# Reading an antibody interface on a ribonuclease P protein

Our starting design is an antibody Fv, a paired heavy-chain and light-chain variable domain, set against the ribonuclease P protein component from Candidatus Wildermuthbacteria. All the structures and binding changes we discuss come from computation, and none from experiment.

The target: MLPKAYRLSRETDFRAVLKEHKGFREDGLFLKAKKKSGHSLRFGIVVGKNVSLRATKRNRFRRVVSEALQKKLLEIKEGYDAVLIALPKAELKSLAEAEAVLEKLLRKASLLKHNP

The starting design: VH: QVQLTESGPGLVAPSQSLSITCTVSGFSLEDDFIHWVRQPPGKGLEWLVVIEADGETYYNSALKSRLSISKDNSKSQVFLKMNSLQTDDTAMYYCARGRIMEYWGQGTTLTVSS VL: DIELTQSPATLSVTPGDSVSLSCRASQSVGIFFHWYQQKSHESPRLLIKYASRRDSGIPSRFSGSGSGTDFTLSINSVETEDFGMYFCQQVYDYPYTFGGGTKLEIK

Co-folded model of the target and the binder:
Amino acid sequence: MLPKAYRLSRETDFRAVLKEHKGFREDGLFLKAKKKSGHSLRFGIVVGKNVSLRATKRNRFRRVVSEALQKKLLEIKEGYDAVLIALPKAELKSLAEAEAVLEKLLRKASLLKHNP
Amino acid sequence: QVQLTESGPGLVAPSQSLSITCTVSGFSLEDDFIHWVRQPPGKGLEWLVVIEADGETYYNSALKSRLSISKDNSKSQVFLKMNSLQTDDTAMYYCARGRIMEYWGQGTTLTVSS
Amino acid sequence: DIELTQSPATLSVTPGDSVSLSCRASQSVGIFFHWYQQKSHESPRLLIKYASRRDSGIPSRFSGSGSGTDFTLSINSVETEDFGMYFCQQVYDYPYTFGGGTKLEIK
């Protein structure tokens, strides 16, 4: 799980991010981000039934993505609310795969600090 | 330059209420987290409460019924209100800035004594 | 609440000795873990953030390691200004909690 101070939990904040027009895709993940002021950085992770009908598989997917994200938090630009969305039938078989996908995705979105 | 300065009444009688103020400079309260922490004499540190950049608040559950936090962004001030003071509330009170509490004030002493 | 257990409670050393302080969390906190130094009559000073990153201005003789539940603060060649209290803190979940402290004192 992400640390509490990095979690996007309020439905209104989720909806505000999802209303952003621009999104970024890499393999099985889609990212939307909304610029905020200050030093806040919060993430939501959405894994729908179109990924798996089994709750245990959806929860494992969330954990793997969350763990990969935690490893990157210090490298990510502050001042954003972001939502990561699992695409239909997405599969991440390892933490290492999730880290690689997430790195590319964050780079496409220009969310990594200047010097990785 | 980031600075945090705590101020309060110093000495208060039991059962009373008080407010301790954290005055900040070098950043905007709209942009960051402010925490309150206390340390009784000769003892460890106890986290009390946070007000997040967006105004959301989270309290130490053991003290939640007696505490409230608020801020005035235009005055760069954060207020810790405490009710029903007891002698074991005697402590140094600190405010600290940031998600990881990187910047601490110097603290202000509260003594609760009859 | 996530409990942090520091050991030992007291470490008596001679300047020049190298030491390690331990802190164990009751559940995983990942790397969301800090070390503080506190000298008499002063506010806590952040030493190590995110388990292993020295804060600005902290001498290189201080280092941190660990993740999850087991964390270590190491001081290579203790100097006289290093004597005082050391506290660990988790910043994974509210309430943020602190360890009980380790006193580093001159032998």

Numbering runs sequentially along each chain and follows no antibody scheme.

The light chain covers the target's N-terminal residues, M1 to Y6, and a helical patch at Q70, L73 and L74. The heavy chain meets the target's loop around H39 and sets acidic side chains near its R10 and R42. Between these regions, heavy-chain R99 reaches target A5, Y6, H39 and E78. Each design below makes one swap in the parent sequence, meaning the best one so far.

## Heavy-chain R99Y

Would we regret ordering heavy-chain R99Y? Probably: predicted binding is far worse.

In the parent sequence, this CDR-H3 arginine lies against target A5 and Y6, hydrogen bonds to Y6 and the H39 backbone, and forms a salt bridge with E78. With tyrosine, no reliable bound arrangement emerges, so we cannot inspect new contacts. A rigid, neutral ring plausibly cannot replace a flexible, charged side chain with several hydrogen-bond donors.

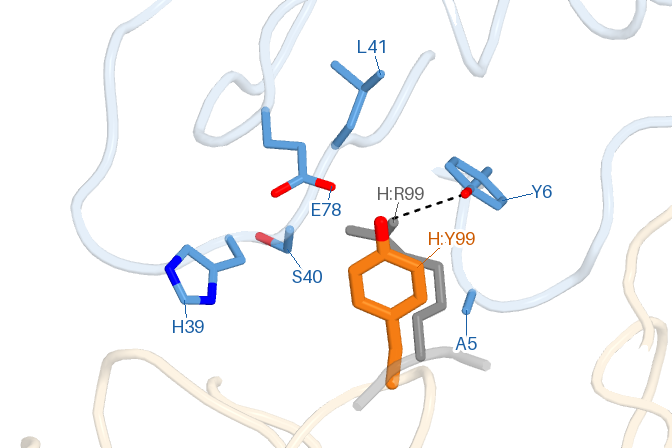
Heavy-chain R99Y, with the old side chain in gray, the new one in orange, and target residues including Y6, H39 and E78 in blue. Here and below, any dashes link polar atoms that lie close in one sampled model; only those that persist from model to model count as bonds in the text.

## Heavy-chain D32G

How does predicted affinity change with heavy-chain D32G? It falls.

The CDR-H1 aspartate rests against target H39, while glycine makes no lasting contact. Heavy-chain R99 also trades its hydrogen bond to target Y6 for one to the A5 backbone. Removing the side chain may both cost contact and loosen the loop.

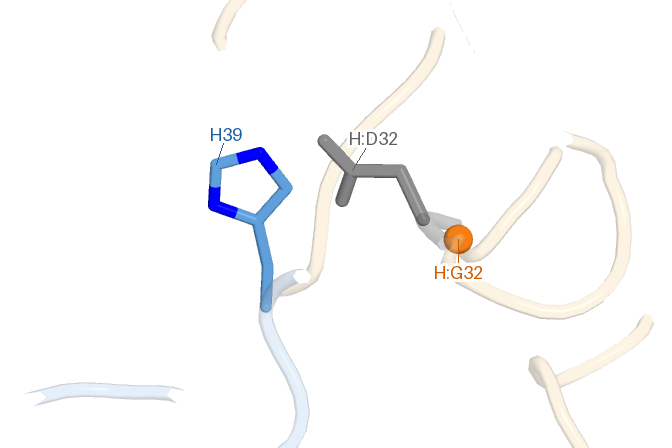
Heavy-chain D32G beside target H39.

## Heavy-chain Y58F

If we make heavy-chain Y58F, does binding suffer? No, it is predicted to hold steady.

Either ring at this CDR-H2 position leans on target K4, so the hydroxyl appears dispensable. With nothing gained, the parent sequence keeps its tyrosine.

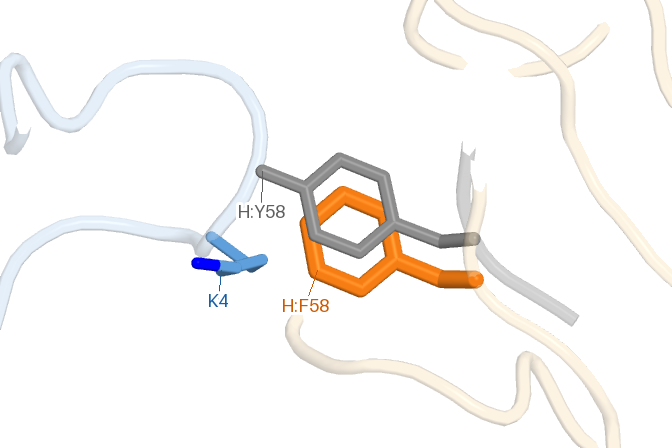
Heavy-chain Y58F beside target K4.

## Heavy-chain R99H

What should heavy-chain R99H do to complex formation? The prediction is that it becomes less favourable.

Histidine retains the contacts with target A5 and Y6, including the Y6 hydrogen bond, but loses the H39 backbone bond and the E78 salt bridge. New contacts, from heavy-chain D31 to target S37 and light-chain I31 to target L74, do not compensate. Taken with the tyrosine result, this suggests the site needs arginine's reach and polar tip.

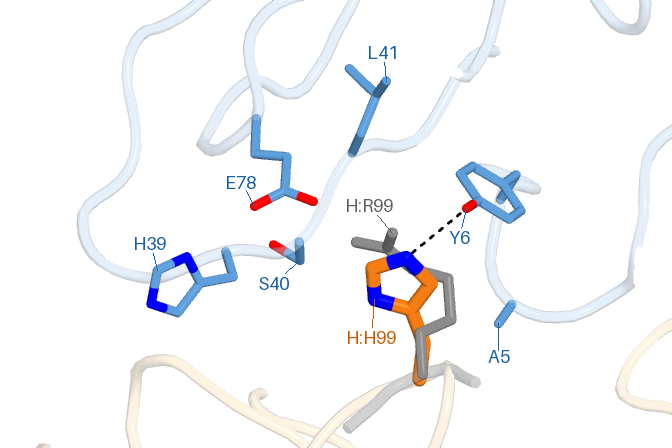
Heavy-chain R99H among target A5, Y6, H39 and E78.

## Light-chain Y92D

As we decide what to keep, should we expect light-chain Y92D to bind worse than the parent sequence? Yes, it is predicted to be much worse.

This CDR-L3 tyrosine covers target P3, hydrogen bonds to the M1 backbone, and pairs backbone to backbone with K4. The aspartate design cannot be placed on the target with confidence. Aspartate has the same backbone groups, so the likely problem is replacing a broad ring with a small charge beside proline.

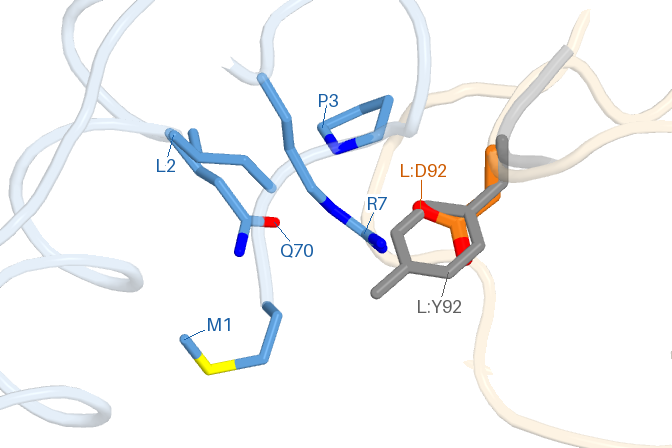
Light-chain Y92D with target M1, L2, P3, R7 and Q70.

## Light-chain V91P

Is light-chain V91P an order we would regret? Not really: predicted binding is about the same.

Valine and proline both only graze target P3 from CDR-L3. Elsewhere, heavy-chain F33 and R99 lose contact with target A5, and R99 loses its salt bridge to E78. Evidently a design can shed that bridge without a clear predicted cost. The parent sequence stays.

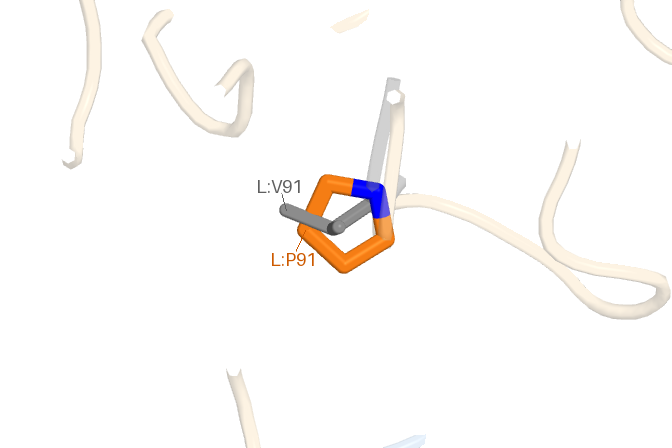
Light-chain V91P, with no target residue near enough to draw.

## Light-chain Y50V

Where does light-chain Y50V take predicted affinity? It stays roughly level.

The CDR-L2 tyrosine touches target L74 and hydrogen bonds to Y6. Valine keeps only the nonpolar contact with L74, which suggests the hydrogen bond contributes little. We retain tyrosine.

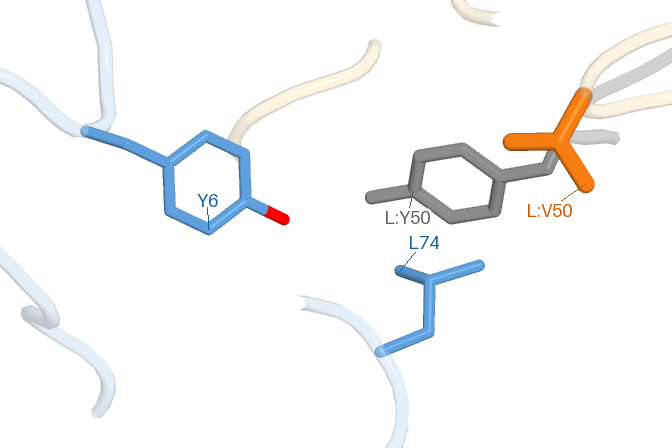
Light-chain Y50V beside target Y6 and L74.

## Light-chain Y94F

Would binding suffer with light-chain Y94F? No, it is predicted to improve.

Tyrosine at this CDR-L3 position lies against target K4, whereas phenylalanine meets both K4 and A5. Dropping the hydroxyl may let the ring settle against alanine's methyl group and lysine's hydrocarbon stem.

The heavy chain adjusts too: F33 moves from target A5 to S40, Y58 leaves target K4, R99 leaves target A5, and E56 comes near the similarly charged target D13. This design becomes the parent sequence.

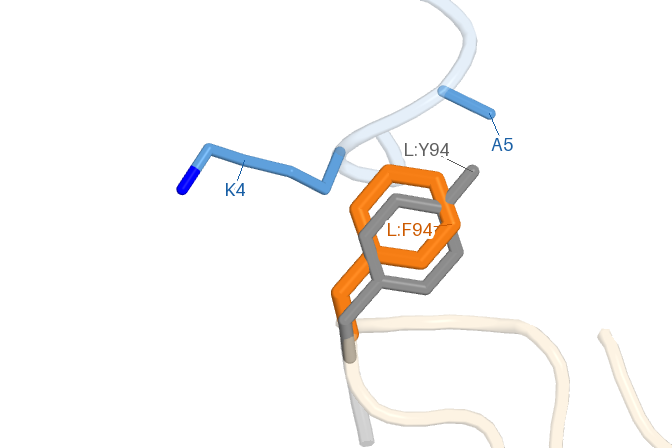
Light-chain Y94F beside target K4 and A5.

## Heavy-chain F33D

What do we predict for complex formation with heavy-chain F33D? It is disfavoured.

The CDR-H1 phenylalanine now sits against target S40, and aspartate holds no steady contact. Heavy-chain R99 shifts toward target A5 and S40, giving up its bonds to the H39 backbone and E78. The ring may help position that arginine, or the new negative charge may draw it away.

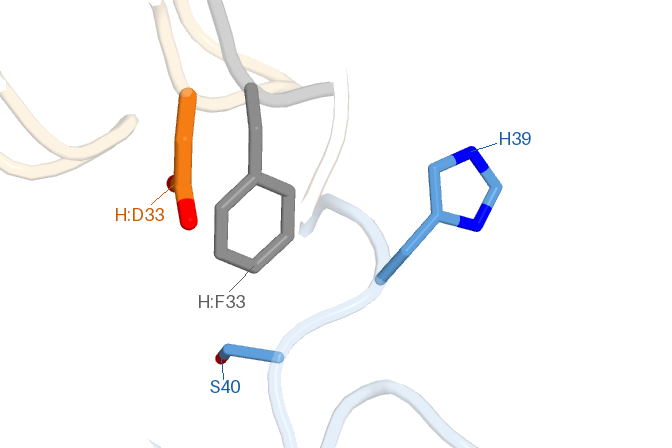
Heavy-chain F33D beside target H39 and S40.

## Light-chain F32L

Should light-chain F32L bind worse than the parent sequence? Yes, the prediction is far worse.

From CDR-L1, phenylalanine spans target P3, Y6, Q70 and L73, bridging the N-terminal segment and the helical patch. Leucine yields no dependable model of the complex. Being hydrophobic seems insufficient here, and a broad, flat surface is probably needed.

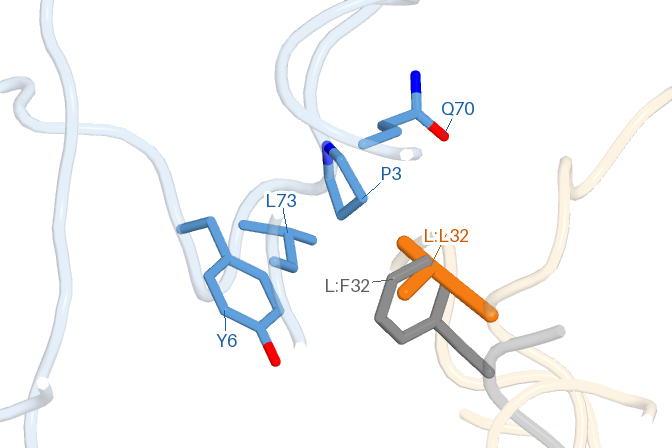
Light-chain F32L among target P3, Y6, Q70 and L73.

## Light-chain Y50M

Would we be sorry to have ordered light-chain Y50M? Probably, since predicted binding drops sharply.

In the current parent sequence, tyrosine simply touches target L74, and methionine does too. Light-chain K49 gains contact with target L74, and light-chain R53 a salt bridge to target E75. Meanwhile heavy-chain F33 leaves target S40, and heavy-chain D54 and E56 lose their bridges to target R42 and R10.

The local contact does not explain the drop, though the distant changes suggest the whole Fv shifts. Valine was tolerated in the earlier parent sequence, so we cannot conclude that this position requires a ring.

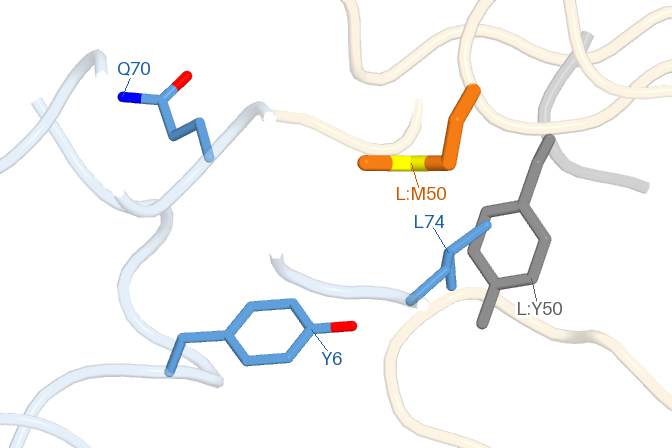
Light-chain Y50M with target Y6, Q70 and L74.

## Light-chain D93E

What happens to predicted affinity with light-chain D93E? It declines.

The CDR-L3 aspartate just brushes target K4, and the longer glutamate makes no stable contact. Light-chain Y92 loses its backbone bond to target K4, and heavy-chain R99 its bridge to target E78. Heavy-chain Y58 regains target K4 and light-chain Y50 bonds to target Y6, without making up the difference. Even with charge conserved, extra length may disturb this loop's fit.

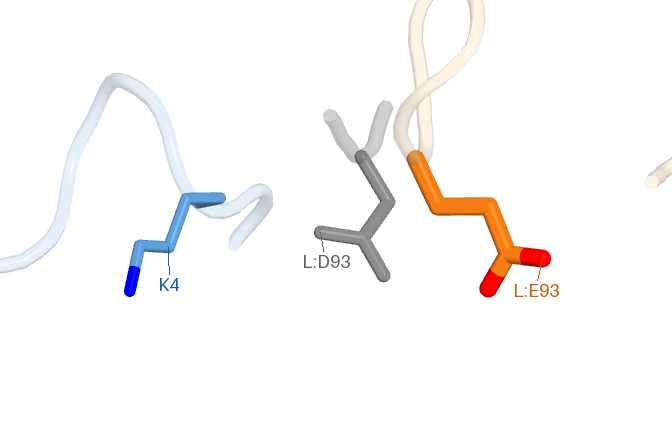
Light-chain D93E beside target K4.

## Light-chain R53D

If we make light-chain R53D, will binding suffer? Yes, it is predicted to weaken.

This CDR-L2 arginine lies against target L74, a contact aspartate loses. Arginine's long stem can offer leucine a nonpolar surface that a short carboxylate cannot. The swap also reverses charge, so length may be only part of the reason.

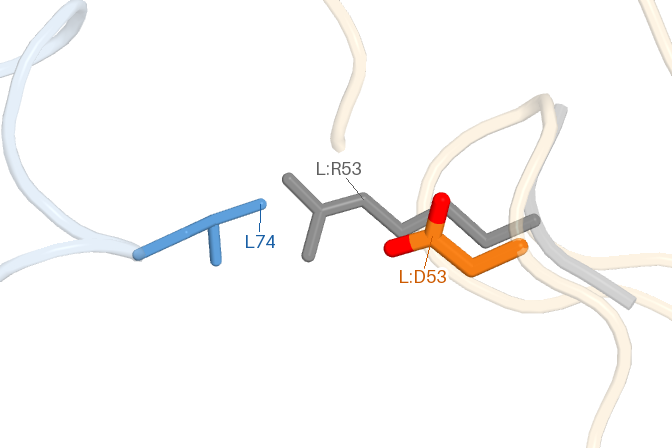
Light-chain R53D beside target L74.

## Heavy-chain E30Q

How should heavy-chain E30Q affect complex formation? It is predicted to leave it essentially unaffected.

Glutamate and glutamine both only skim target S37. Charge seems to matter little at this edge of CDR-H1, and we keep the parent sequence.

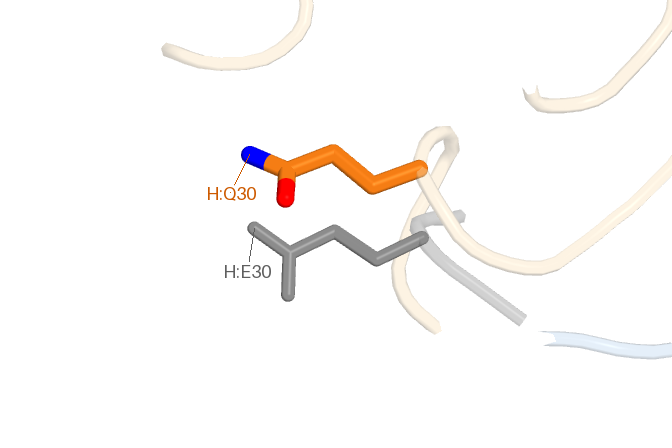
Heavy-chain E30Q, with no target residue within drawing range.

## Light-chain Y96K

Do we expect light-chain Y96K to bind worse than the parent sequence? Yes, predicted binding is weaker.

The CDR-L3 tyrosine has only a glancing contact with target A5, and lysine has no persistent one. Heavy-chain E56 also moves away from target D13, which should hardly hurt. These contacts explain little, but position 96 commonly lies where the antibody chains meet, and a ring may support the site there.

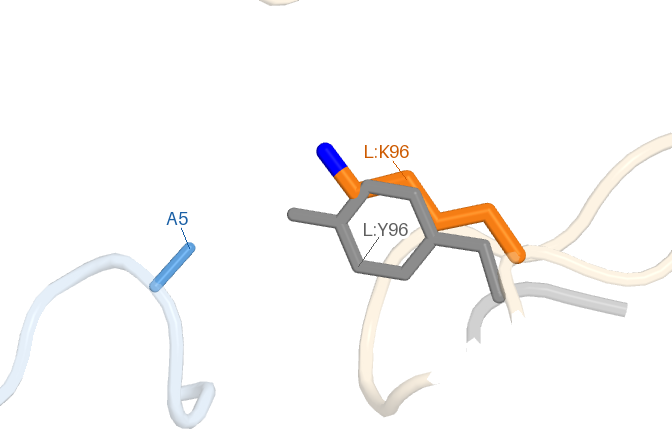
Light-chain Y96K beside target A5.

## Heavy-chain E56R

Is heavy-chain E56R something we would regret ordering? No, it improves predicted binding.

The CDR-H2 glutamate touches target R10 and forms a salt bridge with it, but sits near the negative D13. Arginine instead bridges to target D13 and lies against R10 and R42, despite their shared positive charge. Heavy-chain E52 also gains a bridge to target R42.

Arginines can stack when nearby acids offset their charge, which may be what happens here. We carry this swap into the parent sequence.

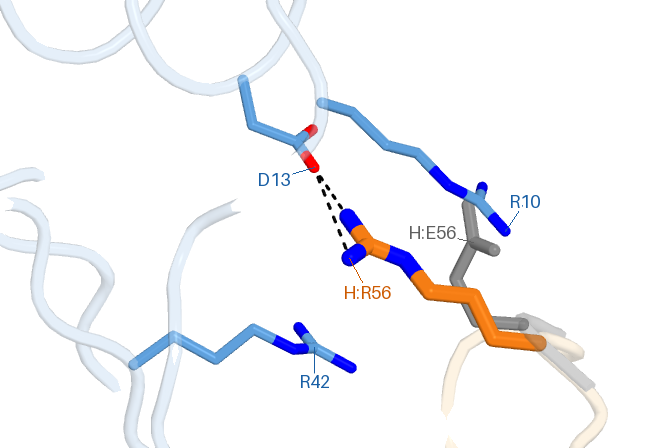
Heavy-chain E56R among target R10, D13 and R42.

## Light-chain F32W

Which way does predicted affinity move with light-chain F32W? It rises.

Tryptophan keeps phenylalanine's contacts with target P3, Y6, Q70 and L73, extends to L74, and adds a hydrogen bond to Q70. Heavy-chain R99 also gains a hydrogen bond to target Y6. Together with the leucine result, this suggests the patch rewards aromatic area, with the indole NH offering a polar bonus. We keep the swap.

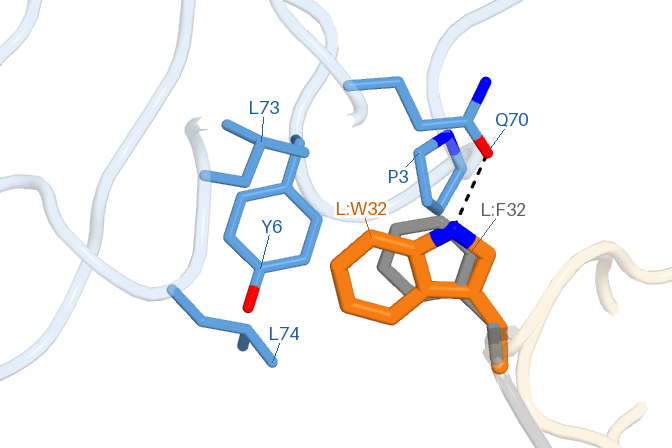
Light-chain F32W among target P3, Y6, Q70, L73 and L74.

## What this target wants

The best design combines light-chain Y94F, heavy-chain E56R and light-chain F32W. It is predicted to bind far better than the starting design, with a confidently modelled interface.

Its sequence: VH: QVQLTESGPGLVAPSQSLSITCTVSGFSLEDDFIHWVRQPPGKGLEWLVVIEADGRTYYNSALKSRLSISKDNSKSQVFLKMNSLQTDDTAMYYCARGRIMEYWGQGTTLTVSS VL: DIELTQSPATLSVTPGDSVSLSCRASQSVGIWFHWYQQKSHESPRLLIKYASRRDSGIPSRFSGSGSGTDFTLSINSVETEDFGMYFCQQVYDFPYTFGGGTKLEIK

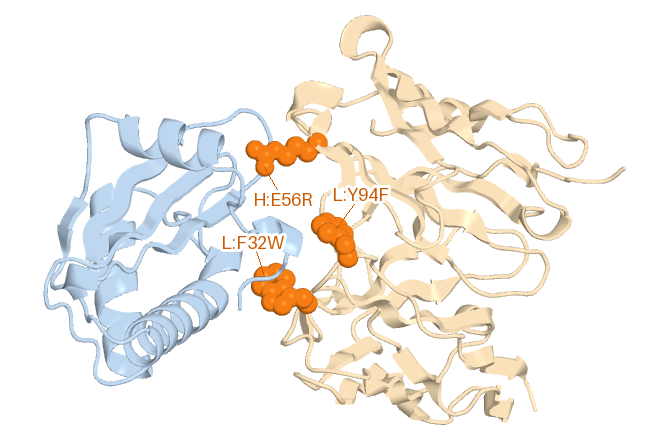
The final complex, with the target in pale blue, the binder in pale orange and the changed side chains as orange spheres.

The predictions favour aromatic cover over the target's N-terminal segment and helical patch. On the light chain, that means tryptophan at 32 between target P3 and L74, tyrosine at 92 over target M1 and P3, and phenylalanine at 94 against target K4 and A5. They also favour keeping light-chain R53 beside target L74, along with light-chain Y96 and the short D93, which bridges to target K4 in the final model.

On the heavy chain, they favour arginine at 99 to reach target Y6, the H39 backbone and E78, with D32 and F33 against the target's H39 loop. The target's charged patch suits a mixed partner: heavy-chain R56 for its D13, and heavy-chain E52 and D54 for its R42.

Heavy-chain E30Q and Y58F and light-chain V91P and Y50V look neutral in the designs tested. The predictions discourage shrinking light-chain 32, putting a charge in place of the ring at light-chain 92 or 96 or heavy-chain 33, replacing heavy-chain R99 with tyrosine or histidine, and using methionine at light-chain 50.